# Designing a minibinder against Gar1

The target was the H/ACA RNA-protein complex protein Gar1 from Thermoprotei.

Target sequence: MMRLGRILTVTRNKNAIVRIKGKIDIGLKVYDEKMREIGFIADIIGPVKSPYAVIKVNTSKISLNSLMGKIVYVKKNYRWRR

Starting binder: MSERALRAFKEALQLLVERPTEESYNRMLAVLSDNGIEYLPSEPTPATIEAHAVVLKDIGDRN

Co-folded model of the target and the binder:
Amino acid sequence: MMRLGRILTVTRNKNAIVRIKGKIDIGLKVYDEKMREIGFIADIIGPVKSPYAVIKVNTSKISLNSLMGKIVYVKKNYRWRR
Amino acid sequence: MSERALRAFKEALQLLVERPTEESYNRMLAVLSDNGIEYLPSEPTPATIEAHAVVLKDIGDRN
């Protein structure tokens, strides 16, 4: 598990926003601290030098408000394990 | 960012939040460009503008 970052806020369209460091691929599954899948990376936005991840949250299984301020994670570094 | 640049940024951000349109989004991009901030391309729909508003507020808070 790699720490993605702390959720800054959630939006009405069921997105969560996180500052990211390094390169994060669109489509990666996102997990909470208890290793529960909460959604996936839907988009990367913001400044080229300081990007943010937009996470599409699966609200059928988790409340949006419960994610506020939580740390979230992605699995494995793809680039060198292939 | 100077005090003048930050004021222009906050005014453009307020407009983007109040009027989430392609015009207000492009006005914000112009402010960012004037301040040397290269911003990733994005289609300005109401849903994407909401996410951009979050990002832009965070940028303003960090400057």

Every structure and every effect on binding described here was computed, not measured.

## 1. V55I

The helix 3 substitution V55I in the binder was predicted to weaken binding. Both side chains lay against target I45 and Y52, so the extra methyl group found no new partner, and binder E50 lost its hydrogen bond to the backbone of target R12. The starting design remained the parent, the best design so far.

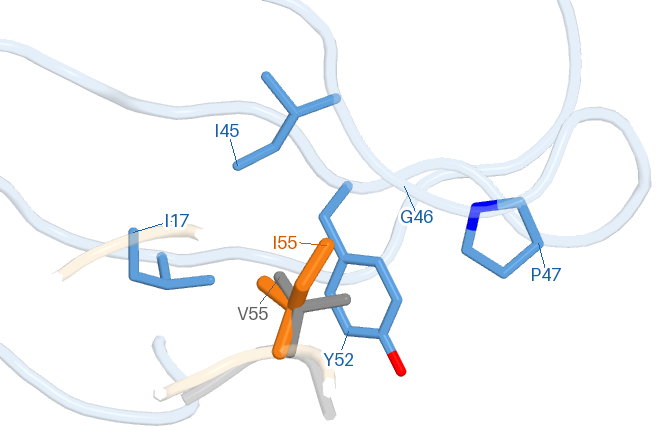
V55I, with the old side chain gray, the new one orange, and target residues including I45 and Y52 blue. Here and below, any dashes link polar atoms that lie close in one sampled model; the text goes by what most predictions agree on, which may be fewer bonds.

## 2. I59V

After I59V, also in helix 3, the predicted affinity was higher. Valine still reached target P47 and Y52. Binder F9 gained contact with target P47 and binder A47 with target N13, while binder I37 and L40 stopped packing against target P47 and G46, respectively. The benefit may have come from this resettling more than from valine itself. This design became the parent.

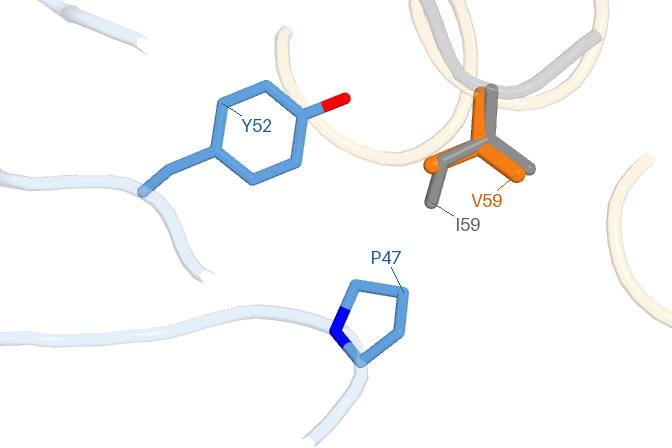
I59V beside target P47 and Y52.

## 3. Y39F/A51L/V54Y

Modelling placed Y39F/A51L/V54Y far below the parent. Binder loop residue 39 stayed against target G46 and P47. In helix 3, A51 had only grazed the target, whereas leucine pressed against the target's N15, I17 and V54. Binder Y54 added target T11 to T9 and I17. Binder A47, E50 and D58 each lost packing, so the added bulk may have displaced the helix, though no substitution was isolated.

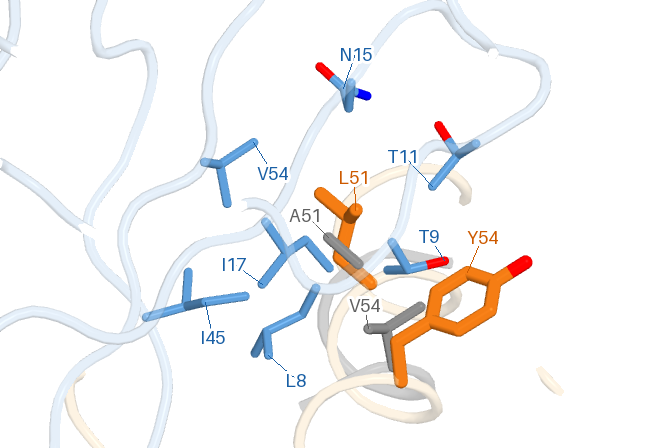
Binder V54Y and A51L with target T9, T11, N15, I17 and V54.

## 4. V54A

Shortening a helix 3 side chain with V54A was predicted to weaken binding. Valine had rested on target T9 and I17, which alanine hardly reached. The contact changes that accompanied I59V were also reversed, suggesting that in this parent valine helped hold that arrangement.

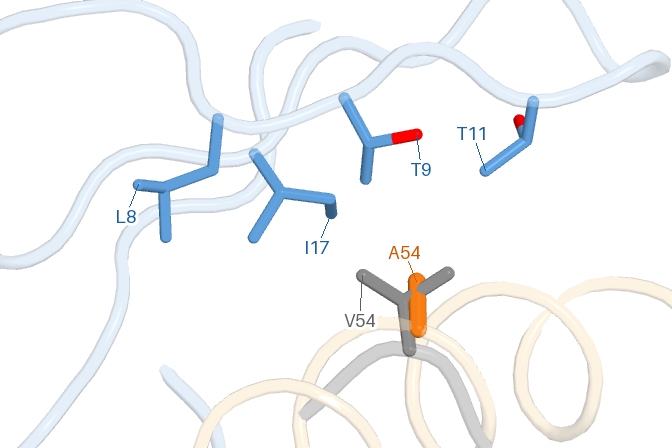
Binder V54A near target T9 and I17.

## 5. L40M/A47T/V54A

After L40M/A47T/V54A, the computed affinity was far lower. In the binder's loop, methionine kept leucine's contacts and added packing with target G46 and P51. In helix 3, T47 met target N13 as alanine had, while A54 again fell short of target T9 and I17. The drop exceeded that of V54A alone, so L40M, A47T or both probably contributed, although the contacts did not show how.

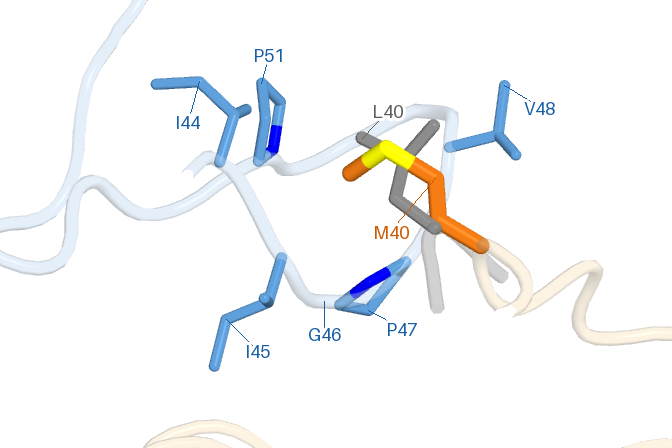
L40M among target I44, I45, G46, V48 and P51.

## 6. F9Y/T21D/G60V

The prediction for F9Y/T21D/G60V put it above the parent. In binder helix 1, tyrosine leaned on target P47 just as phenylalanine had. Neither loop position 21 nor helix 3 position 60 touched the target consistently, before or after. The contacts did not explain the gain, and all three substitutions were carried forward in the new parent.

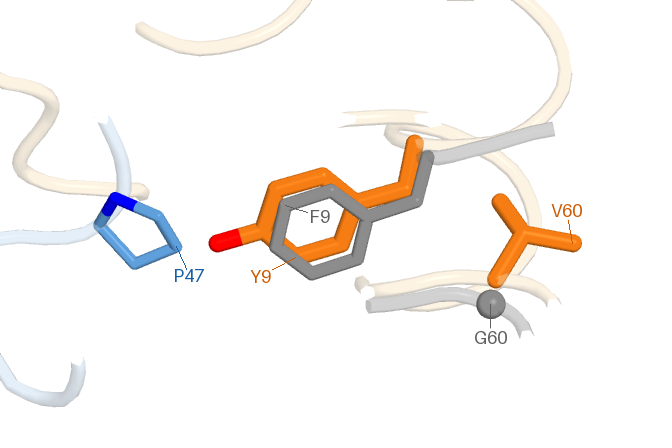
F9Y and G60V with target P47.

## 7. S42P

The loop substitution S42P in the binder weakened predicted binding. Serine had brushed target D43 and I45, but proline made no lasting contact. Target N13 also lost its packing with binder A47 and its hydrogen bond with binder E50. Proline restricts the backbone and may have altered how the loop positioned helix 3.

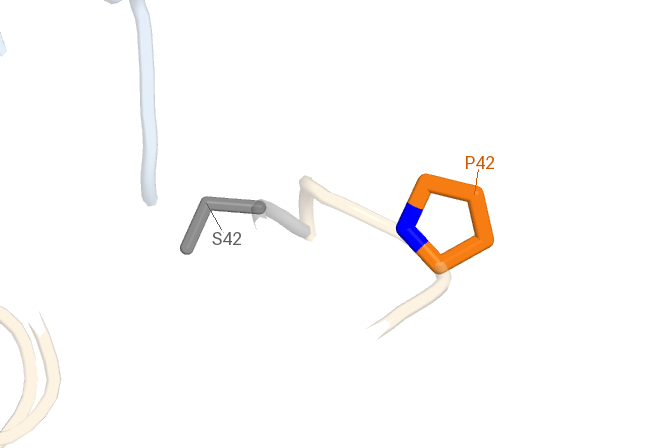
S42P, with the old binder overlaid on the new pose and no target residue near enough to draw.

## 8. Y39W

After Y39W, the expected affinity was about the same. The larger ring in the binder's loop still covered target G46 and P47. Hydrogen bonds formed from binder S42 to target D43 and from binder E50 to target T11, while binder Y9 left target P47. Gains and losses may have balanced. As with any tie, the parent was kept.

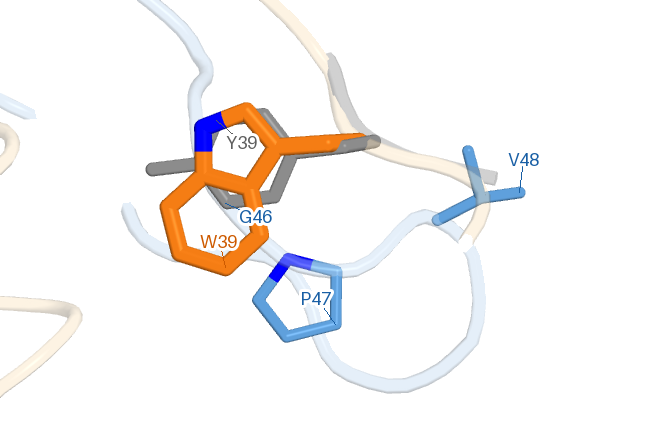
Y39W beside target G46, P47 and V48.

## 9. Y9L

Modelling placed Y9L level with the parent. From helix 1, tyrosine had reached target P47, whereas leucine had no consistent partner on the target. Aromatic rings often stack well on proline, but this contact appeared dispensable.

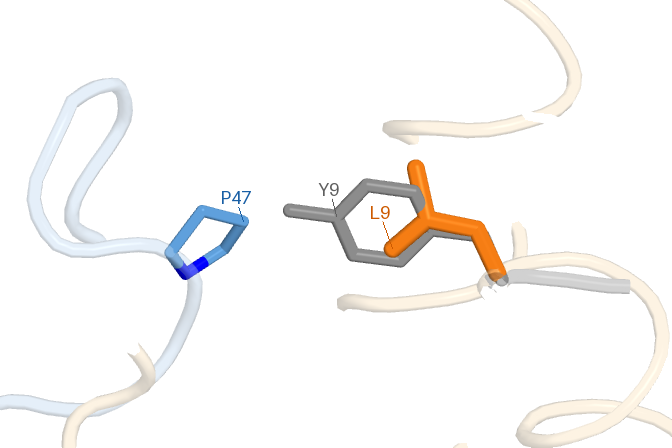
Y9L with target P47.

## 10. V59I

The reversion V59I in binder helix 3 left predicted binding essentially as it was. Both residues touched target P47 and Y52. Valine's advantage in design 2 did not recur, so it apparently depended on the surrounding sequence.

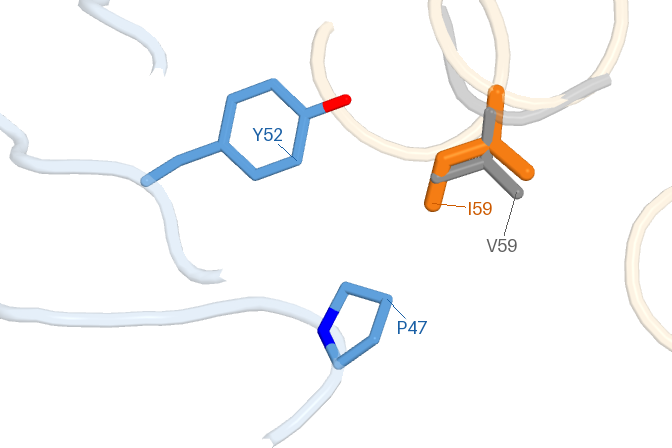
V59I next to target P47 and Y52.

## 11. Y9R/V54I/R62L

After Y9R/V54I/R62L, the predicted affinity was lower. Arginine in helix 1 gave up the contact with target P47. In helix 3, I54 retained target T9 and I17, and L62 stayed against target R19 while removing a pairing of positive charges. That relief ought to have helped, and losing the proline contact had been tolerated in design 9, so the contacts identified no culprit.

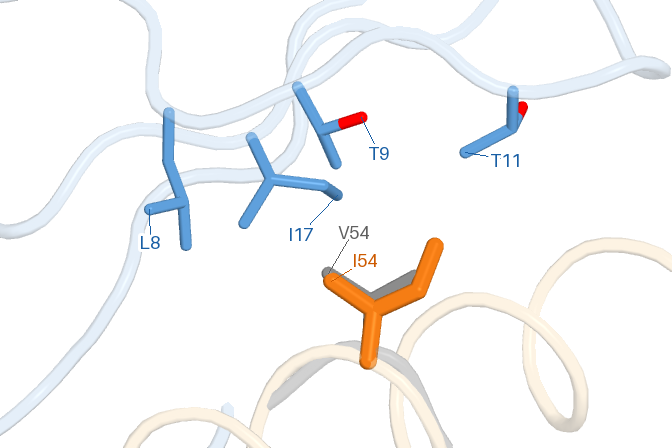
Binder V54I with target L8, T9, T11 and I17.

## 12. E50I

E50I was computed to be on a par with the parent. This helix 3 glutamate had formed a salt bridge with target R12 and hydrogen bonds to the target's R12 backbone and N13. Isoleucine kept only the packing against target T11, while binder D58 gained packing with target R19. Polar groups must shed water to pair up, which may explain why these bonds gave little net benefit.

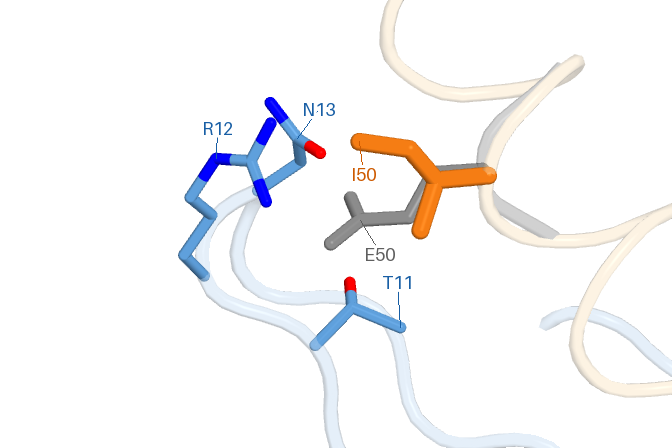
E50I beside target T11, R12 and N13.

## 13. D58N

The charge-removing substitution D58N in binder helix 3 left modelled binding about unchanged. Asparagine preserved the packing with target L8 and Y52 and the hydrogen bond to that tyrosine. The salt bridge to target R19 became a hydrogen bond, and binder R62 gained one to target S50. A neutral polar group of similar shape seemed sufficient.

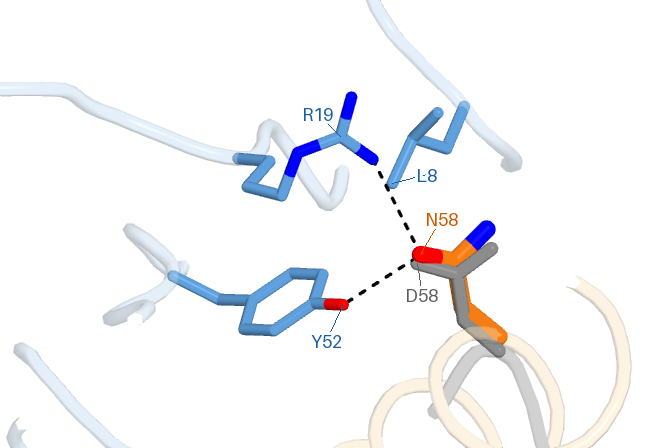
D58N among target L8, R19 and Y52.

## 14. V59L

After V59L in helix 3, the computed affinity was much the same. Leucine took over valine's contacts with target P47 and Y52, and binder R62 gained a hydrogen bond to target S50. In this parent, those two target rings accommodated valine, isoleucine and leucine alike.

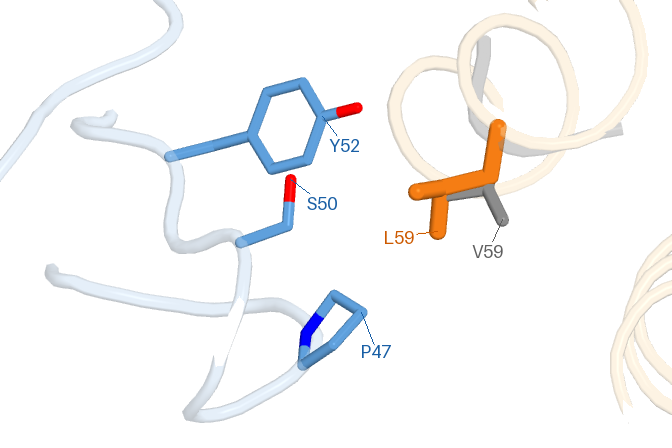
V59L with target P47, S50 and Y52.

## 15. V54A

Modelling V54A in the current parent placed the two level. As in design 4, alanine in helix 3 scarcely reached valine's partners, target T9 and I17. This time, however, binder residues 9 and 47 kept their contacts, and binder E50 gained packing against target R12. The substitutions from design 6 may have made the pose less reliant on this valine.

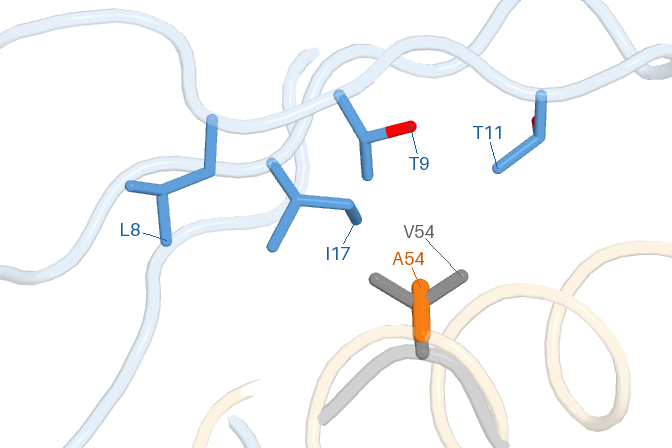
Binder V54A near target L8, T9, T11 and I17.

## 16. R62Q

The helix 3 substitution R62Q in the binder was predicted to leave binding much as it was. Arginine had lain against target R19 despite their like charges, while glutamine only skimmed target R19 and Y52. Reduced repulsion may have offset the lost packing.

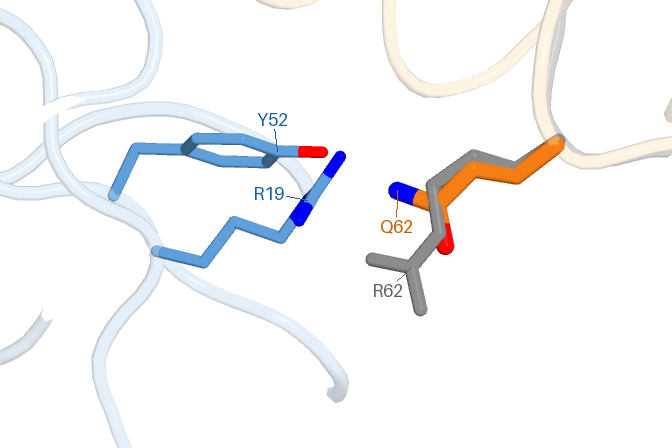
R62Q near target R19 and Y52.

## What the predictions favored

Design 6 was the best overall. It carried F9Y/T21D/I59V/G60V, had a confidently modelled interface, and was predicted to bind far better than the starting design.

Final binder: MSERALRAYKEALQLLVERPDEESYNRMLAVLSDNGIEYLPSEPTPATIEAHAVVLKDVVDRN

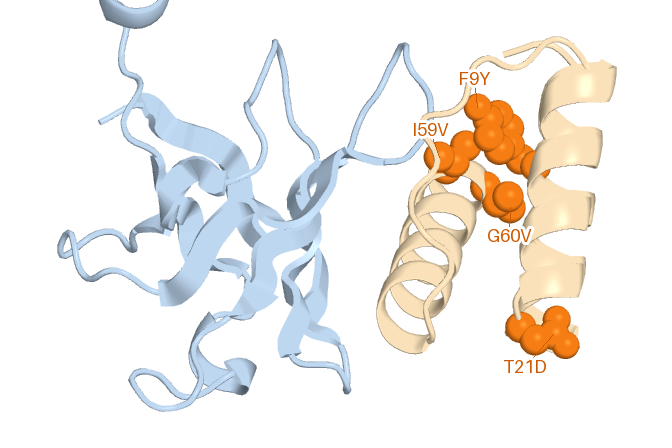
The final complex, with the target pale blue, the binder pale orange, and side chains that differ from the start as orange spheres.

The predictions favored a binder that held Gar1 with a loop and a helix. In the loop, binder E38 and L40 made backbone hydrogen bonds to target V48 and G46, respectively. The leucine also lay against target I44 and I45, and either tyrosine or tryptophan at binder position 39 covered target G46 and P47.

On helix 3, the favored face was compact and largely nonpolar. It had alanine at 51, histidine at 52 against target I45, valine at 54 over target T9 and I17, valine at 55 against target I45 and Y52, and a branched aliphatic residue at 59. Position 58 accepted aspartate or asparagine for bonding to target R19 and Y52. The charges at binder 50 and 62 and the ring at 9 were individually dispensable.

The predictions argued against isoleucine at binder 55 and proline at 42, and alanine at 54 was tolerated in only one of two parents. The combinations most to be avoided were those that enlarged 51 and 54 alongside Y39F, or joined L40M and A47T to V54A.